The starting design is a 126-residue nanobody directed at a halobacterial output domain-containing protein from Halobacteriales, or possibly one domain of that protein. Every structure and binding outcome described here comes from computation, and none has been measured.

Target: MYEYELDDDEPPSEGIPMVVAAVEDCSLTEMTQLGKRIDPDALNRLLEEAPDDEMRVRFRYSGYGVSVTCDEVRVDEAPADFP

Starting nanobody: QVQLVESGGGLVQPGGSLRLSCAASGSISSILRIGWYRQAPGKQRELVAHISSGGSTNYADSVKGRFTISRDNAKNTVYLQMNSLKPEDTAVYYCNELYRLDLPDGPIYREKLNSWGQGTQVTVSS

Modelled complex:
Amino acid sequence: MYEYELDDDEPPSEGIPMVVAAVEDCSLTEMTQLGKRIDPDALNRLLEEAPDDEMRVRFRYSGYGVSVTCDEVRVDEAPADFP
Amino acid sequence: QVQLVESGGGLVQPGGSLRLSCAASGSISSILRIGWYRQAPGKQRELVAHISSGGSTNYADSVKGRFTISRDNAKNTVYLQMNSLKPEDTAVYYCNELYRLDLPDGPIYREKLNSWGQGTQVTVSS
């Protein structure tokens, strides 16, 4: 499992491809397809709800299980079982 | 804000059964979806089953046919019936409300970070 702490000015939608590319040891060009999985602006808005309602979003991306908050991105190398 | 409290865990032999309860501090009739999760030591918390307010159920492949999720709005409780338990089912089990968005490449889930309870330990050992 890989964890990456987002800076305050780092949108979650930009962090996800970077972490997955590092795990895959491949270029970000392969990872520009996050927008095909989910609209990056919609993902960022899902995570930017009111400050006292912190949220975690989980989904499968590039064969990995991704878990993301405003503060971090987690990537599990093992396939995630999402019902 | 509704709080969810897990109970019903214990020590059981392989092949045994347990029923977990997810009791709410208030009405669950307005909660659109409640899920059961589990977390084994050193692993991420994983969603194993969930149920909608309309009664639609979904299960992880690893528990299909063995686990049954159900919902009793009159008792404000969601249950997880676990049959044919295996050592790999050993974990702390949690319930939480969740939001599910269905997309062409599969679902996306959203949970509140500050709503997790203490969980209930399930240990399956011979």
């Amino acid at each position: 499992m890989y964890e990456y702490e987002l800076d305050d000015d780092e949108p979650p939608s930009e962090g996800i491809p970077m972490v997955v590319a590092a795990v895959e040891d491949c270029s970000l060009t392969e990872m520009t397809q996050l927008g095909k999985r989910i609209d990056p602006d919609a993902l960022n808005r899902l995570l930017e709800e009111a400050p006292d309602d912190e949220m975690r979003v989980r989904f499968r991306y590039s064969g990995y299980g991704v878990s993301v908050t405003c503060d971090e991105v987690r990537v599990d190398e093992a396939p995630a079982d999402f019902p | 804000q509704v709080q969810l409290v897990e109970s019903g865990g214990g020590l059981v032999q392989p092949g045994g059964s347990l029923r977990l309860s997810c009791a709410a501090s208030g009405s669950i009739s307005s909660i659109l979806r409640i899920g059961w999760y589990r977390q084994a030591p050193g692993k991420q918390r994983e969603l194993v089953a969930h149920i909608s307010s309309g009664g639609s159920t979904n299960y992880a492949d690893s528990v299909k046919g063995r686990f049954t999720i159900s919902r009793d709005n009159a008792k404000n409780t969601v249950y997880l019936q676990m049959n044919s338990l295996k050592p790999e089912d050993t974990a702390v089990y949690y319930c939480n409300e969740l939001y599910r968005l269905d997309l062409p490449d599969g679902p996306i889930y959203r949970e509140k970070l500050n709503s997790w309870g203490q969980g209930t330990q399930v240990t399956v050992s011979s």

Residues are numbered sequentially along each chain, without an antibody numbering scheme. The nanobody's CDR3 lies along a target strand, with Y109, E111 and L113 pairing backbone to backbone with target R58, R56 and E54, respectively. Just before this stretch, binder residues 105 to 107 meet R37 on a target helix. Near the target's C-terminus, framework L47 and CDR2 H50 rest on target P83, while framework D61 hydrogen-bonds to target D81 despite their like charges.

All mutations are in the nanobody. Each mutant is made from and compared with the reference, meaning the best design so far.

Q: H50 rests on target P83, the G106 backbone hydrogen-bonds to target R37, and L113 lies against target E54, M55, R56 and T69. What do H50A, G106R and L113I do together?

A: They are predicted to be very harmful, leaving no reliable binding pose. Alanine may reach P83 poorly, and arginine at 106 may both restrict the loop and repel R37. The mutant cannot separate these effects.

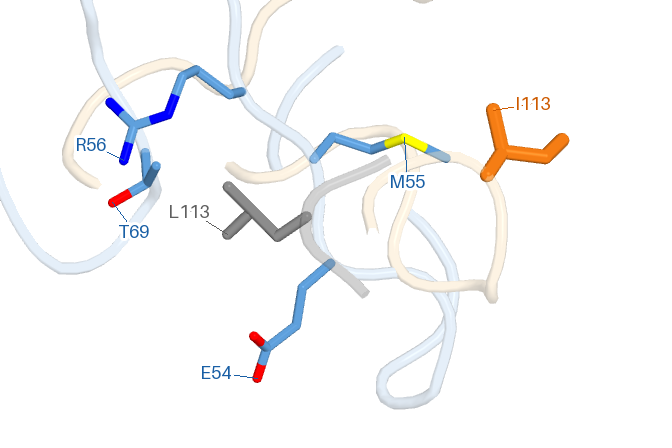
L113I overlaid on the reference pose near target E54, M55, R56 and T69, with the old side chain gray, the new one orange and target residues blue, as in all close-ups. In every panel, a dashed line is a polar contact in that particular model; some don't hold up in repeat predictions, and the text doesn't count them.

Q: L32 in CDR1 has no lasting target contact. R110 forms a salt bridge with target E49 and lies on target M55 and V57. How does a mutant with L32P and R110I fare?

A: It ranks better and becomes the reference. I110 gives up the salt bridge and sits against target L46 and M55, while P32 stays off the interface. A compact hydrophobic side chain probably suits this nonpolar patch, though an indirect contribution from P32 is possible.

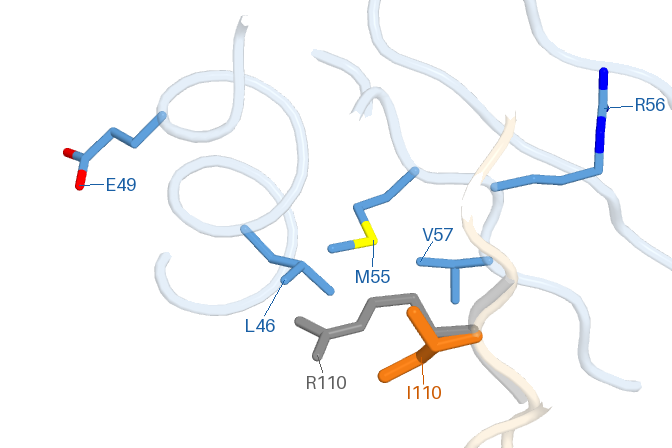
R110I with target L46, E49, M55 and V57.

Q: I110 now touches target L46 and M55. Its neighbor E111 pairs with the target R56 backbone and forms a salt bridge with target R58. What follows from I110Y and E111L?

A: The pair is predicted to be highly damaging, and no dependable pose emerges. Tyrosine may be too bulky for the patch, while leucine puts a nonpolar group beside target arginines. Either could be responsible.

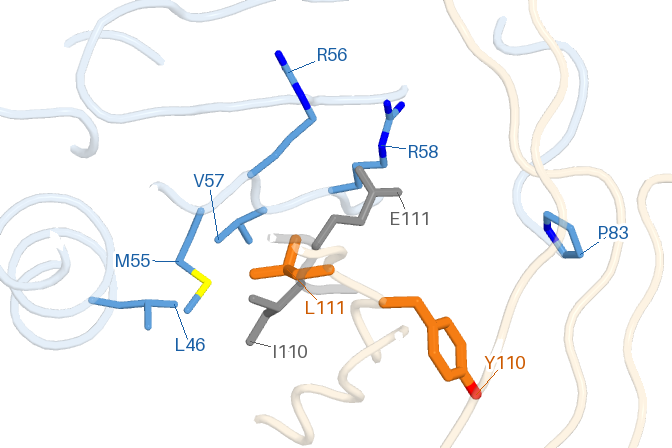
E111L and I110Y overlaid on the reference pose, with target L46, M55, R56 and R58.

Q: The P107 backbone hydrogen-bonds to target R37. Y109 pairs with target R58, lies on target F82 and hydrogen-bonds to the target P83 backbone, while E111 holds its salt bridge to R58. How do P107M, Y109H and E111R rank?

A: Far worse, with the binder's placement now uncertain. Charge reversal at 111 is a plausible cause, since it would bring arginine next to target R56 and R58, but the other two mutations may contribute.

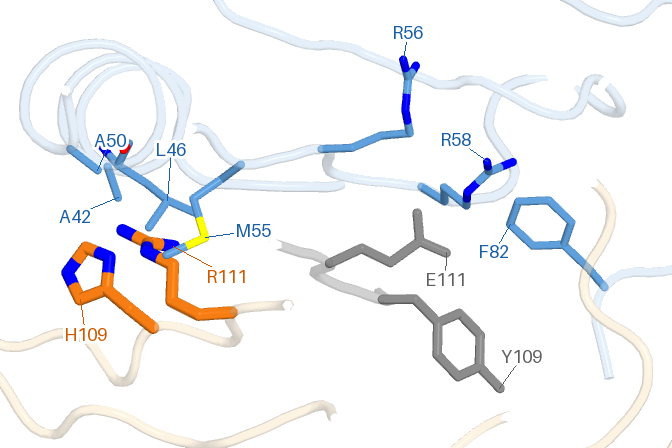
E111R and Y109H overlaid on the reference pose, with target R56, R58 and F82.

Q: The binder's N58, in CDR2, touches target P83. I108 nestles against target I38 and F59, and L113 covers target E54, M55, R56 and T69. What happens with N58M, I108Y and L113W?

A: This combination is predicted to be strongly deleterious and gives no trustworthy complex. All three side chains grow, and the aromatic rings at 108 and 113 in particular may crowd the paired strands.

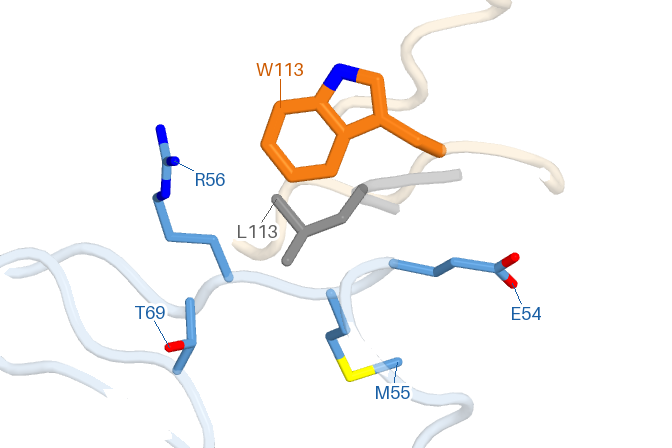
L113W with target E54, M55, R56 and T69.

Q: D105 lies against target R37, and E111 reaches target R58 while pairing with target R56. What is the effect of D105Y with E111N?

A: The mutant ranks much worse and has no well-defined pose. It removes two negative charges that face target arginines. Losing both at once may be too costly, although tyrosine's bulk or asparagine's weak preference for strands could also matter.

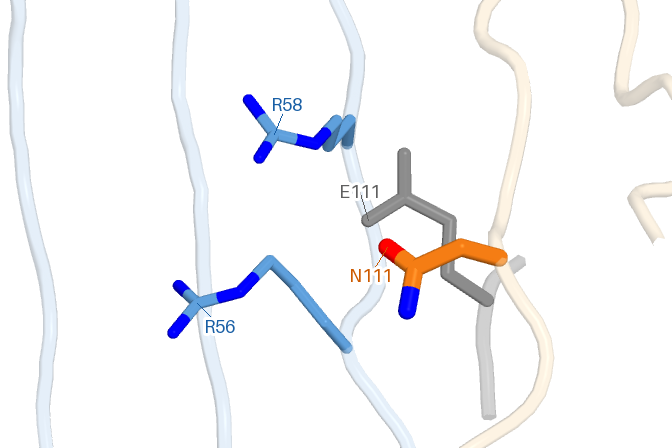
E111N overlaid on the reference pose, with target R56 and R58.

Q: D105 contacts target R37, and Y109 connects target R58, F82 and P83. What if both become glutamate, in D105E and Y109E?

A: The pair is predicted to be neutral, so the reference stays. E105 still touches R37. E109 keeps the backbone pairing and trades tyrosine's F82 and P83 contacts for a salt bridge with R58. Binder H50 and R100 gain hydrogen bonds to P83, and P107 meets F82, while I108 loses target F59. The gains and losses seem to cancel.

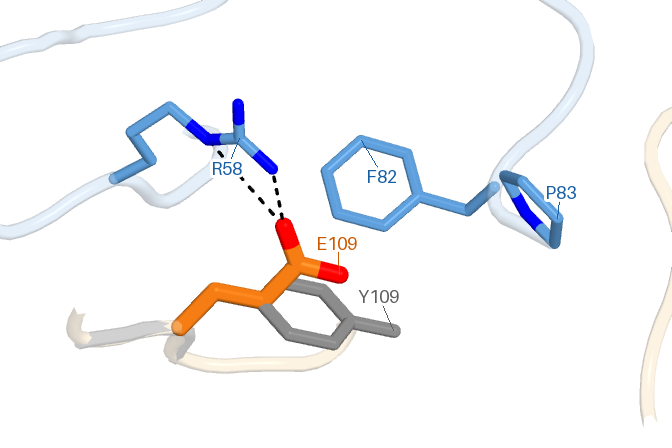
Y109E with target R58, F82 and P83.

Q: S30 in CDR1 makes no consistent target contact, and K112 rests on target M55. What comes of S30G and K112P?

A: They are predicted to be tolerated, with no real gain, and are not carried forward. G30 remains off the interface, P112 keeps the M55 contact, and E111 now also leans on target R56. Proline probably fits because 112 falls between the residues that pair with the target backbone.

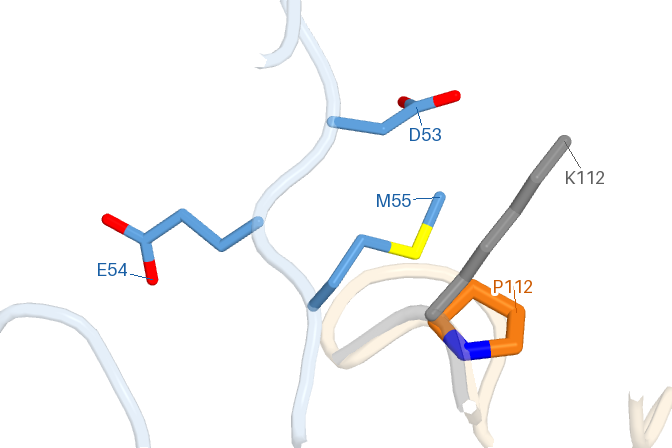
K112P with target D53, E54 and M55.

Q: Y109 and L113 pair with the backbones of target R58 and E54, and N114 hydrogen-bonds to the target D52 backbone. How does the binder respond to Y109P, L113S and N114D?

A: Severe damage is predicted, and no convincing pose remains. Proline lacks the amide hydrogen used in strand pairing, which is likely to matter at 109. Serine also offers less packing surface, and aspartate would approach the acidic target D52, D53 and E54.

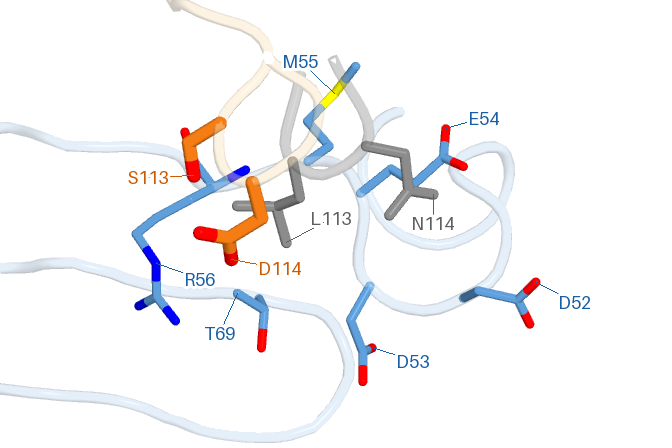
L113S and N114D with target D52, D53, E54, M55 and R56.

Q: P107 binds target R37 through its backbone, and L113 sits over target E54, M55, R56 and T69. Where does a mutant with P107K and L113I rank?

A: About level with the reference, which is retained. Both new residues keep their predecessors' contacts. H50 and Y109 gain hydrogen bonds to the backbones of target P83 and F82, respectively, while G106 loses target R37 and I108 loses target F59. A backbone contact at 107 apparently leaves room for a different side chain. The tolerance of I113 here also points to H50A or G106R as the likelier problem in the first mutant.

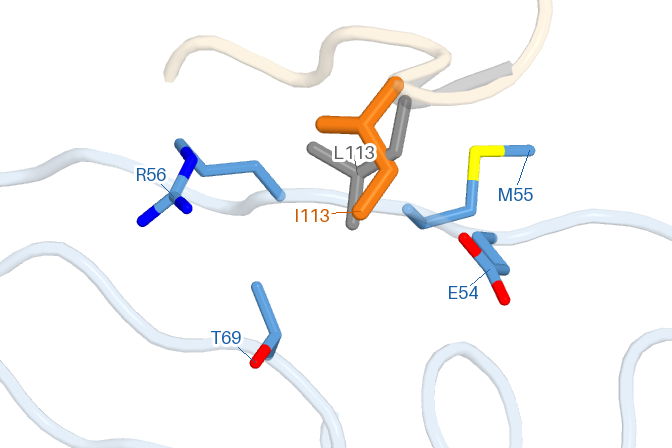
L113I with target E54, M55, R56 and T69.

Q: With D105 beside target R37 and L113 against the target strand from E54 to R56, what is expected of D105I and L113H?

A: They are predicted to be very harmful, and the complex cannot be modelled reliably. Isoleucine removes a negative charge near R37, and histidine's rigid ring may fit the strand less well than leucine does. Neither effect is isolated.

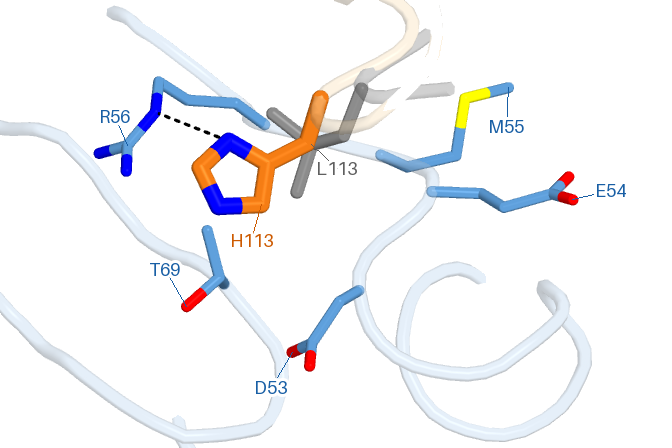
L113H with target E54, M55, R56 and T69.

Q: L103 only grazes target R37, E111 forms a salt bridge with target R58, and L113 touches target E54, M55, R56 and T69. What do L103E, E111Q and L113Q achieve?

A: Together they are predicted to be advantageous, and this mutant becomes the reference. E103 still only brushes R37. Q111 keeps its backbone pairing but loses R58, and Q113 keeps everything except T69. Packing between I110 and target M55, and between D61 and target D81, also goes. These contacts do not explain the gain. Glutamine may suit the charged surroundings of 113, or E103 may attract R37 from a distance.

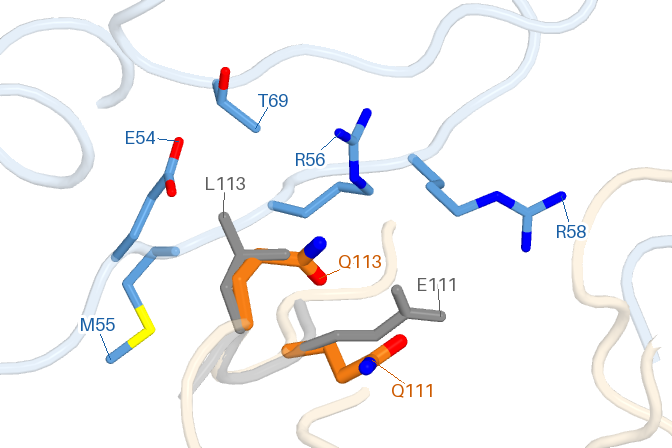
L113Q and E111Q with target E54, M55, R56, R58 and T69.

Q: D105 still lies against target R37, and I110 now rests on target L46. How do D105N and I110E fare?

A: The mutant ranks far worse, with no credible placement on the target. Glutamate at 110 would put a charge on a nonpolar patch, near the acidic target E49 that once partnered arginine. Neutralizing 105 may add to the loss.

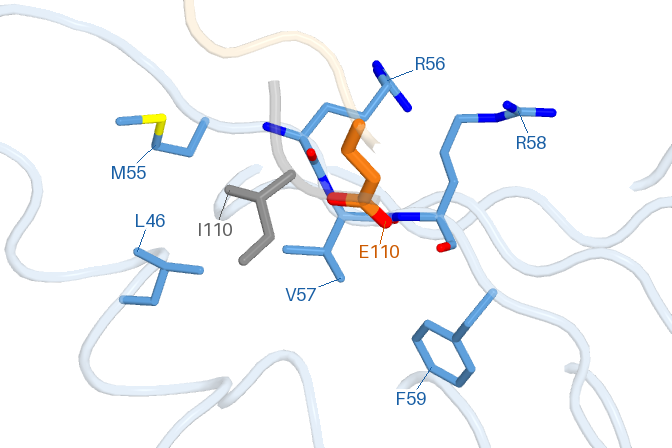
I110E overlaid on the reference pose, with target L46, M55 and V57.

Q: Q111 pairs with the target R56 backbone, and K112 lies on target M55. What is the result of Q111E and K112P?

A: The pair is predicted to be beneficial, giving a new reference. E111 regains its packing and salt bridge with target R58, and P112 stays on M55. Y109 also leans on R58, I110 recovers M55, and N114 hydrogen-bonds to the target D52 backbone. Since K112P made little difference in an earlier mutant, the restored charge is the likelier cause, though proline may help in this setting.

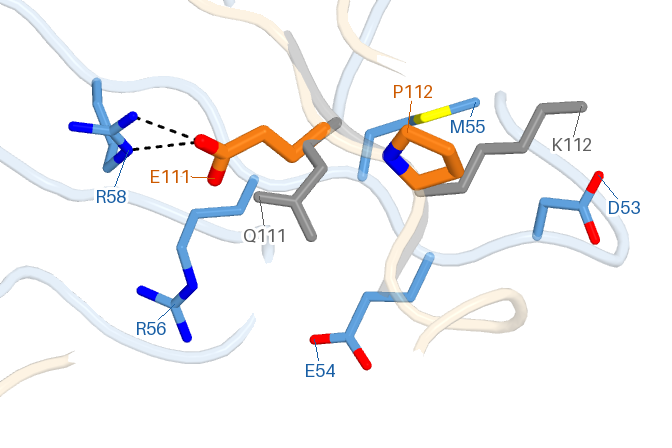
Q111E and K112P with target E54, M55, R56 and R58.

Q: I110 touches target L46 and M55, P112 touches M55, and Q113 lies along target E54 to R56. What happens when I110R, P112K and Q113L restore the starting residues?

A: The reversal is predicted to be strongly deleterious, and the pose becomes unreliable. This supports the combined value of I110, P112 and Q113. The starting design docks with the very residues restored here, however, so its contacts do not explain a loss this large.

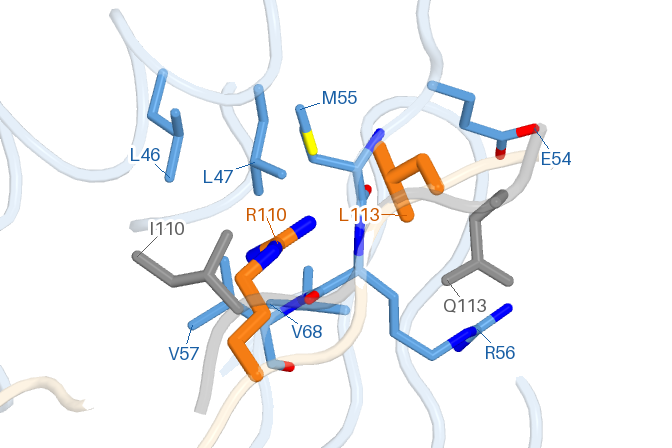
Q113L and I110R overlaid on the reference pose, with target L46, E54, M55, R56 and V57.

Q: Y109 and E111 both lie against target R58, with Y109 also reaching target F82 and P83. What do Y109N and E111R do?

A: They are predicted to be highly damaging, yielding no dependable pose. Both mutants with arginine at 111 fare this way, consistent with repulsion from target R56 and R58. Both also replace Y109, so the charge is not shown to act alone.

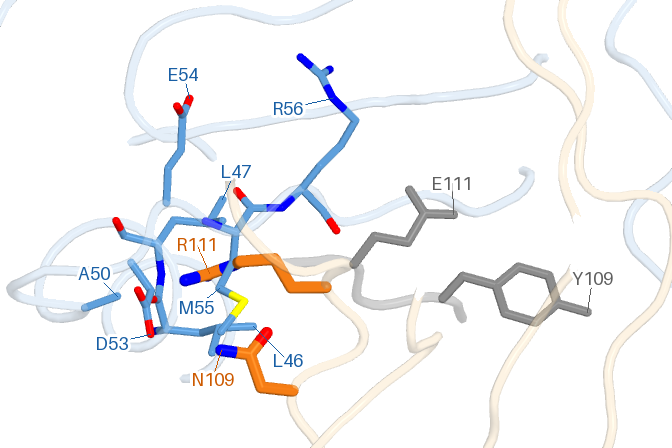
Y109N and E111R overlaid on the reference pose, with target E54, M55 and R56.

Q: H50 rests on and hydrogen-bonds to target P83, Y109 contacts target R58, F82 and P83, and N114 meets target D52 and D53. How do H50W, Y109Q and N114G rank?

A: Worse, although the binder still docks. W50 preserves the P83 contacts, but Q109 retains only its backbone pairing and G114 just skims target E54. Framework Q44 and A60 also lose target R74 and D81, respectively. Unlike glutamate at 109, glutamine offers no salt bridge in exchange for the ring, which may explain part of the decline.

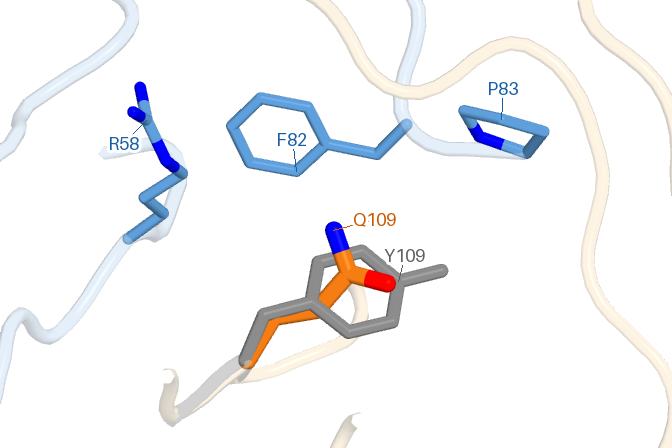
Y109Q with target R58, F82 and P83.

The best design overall is the reference produced by Q111E and K112P. It differs from the start by L32P, L103E, R110I, K112P and L113Q, ranks far better, and has a confidently predicted interface.

Best design: QVQLVESGGGLVQPGGSLRLSCAASGSISSIPRIGWYRQAPGKQRELVAHISSGGSTNYADSVKGRFTISRDNAKNTVYLQMNSLKPEDTAVYYCNELYRLDEPDGPIYIEPQNSWGQGTQVTVSS

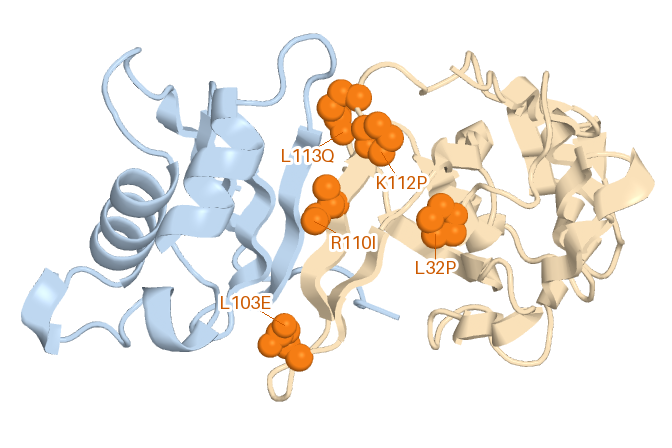
The final complex, with the target pale blue, the binder pale orange and side chains that differ from the start as orange spheres.

For this target, the predictions favor a CDR3 strand whose positions 109, 111 and 113 pair with target R58, R56 and E54. They favor tyrosine at 109 to reach target F82 and P83, with glutamate a possible alternative, and isoleucine at 110 against target L46 and M55. Glutamate at 111 complements R58, proline fits at 112, and glutamine is favored at 113, where leucine and isoleucine also fit. Around this core, the better designs keep an acidic residue at 105 and glycine at 106 near target R37, I108 against target I38 and F59, N114 beside target D52 and D53, and H50 on target P83.

The predictions disfavor proline at 109, arginine at 111, glutamate at 110, aromatic rings at 108, 110 or 113, and loss of the acid at 105. Each of these appears only alongside other mutations, so they are inferred cautions.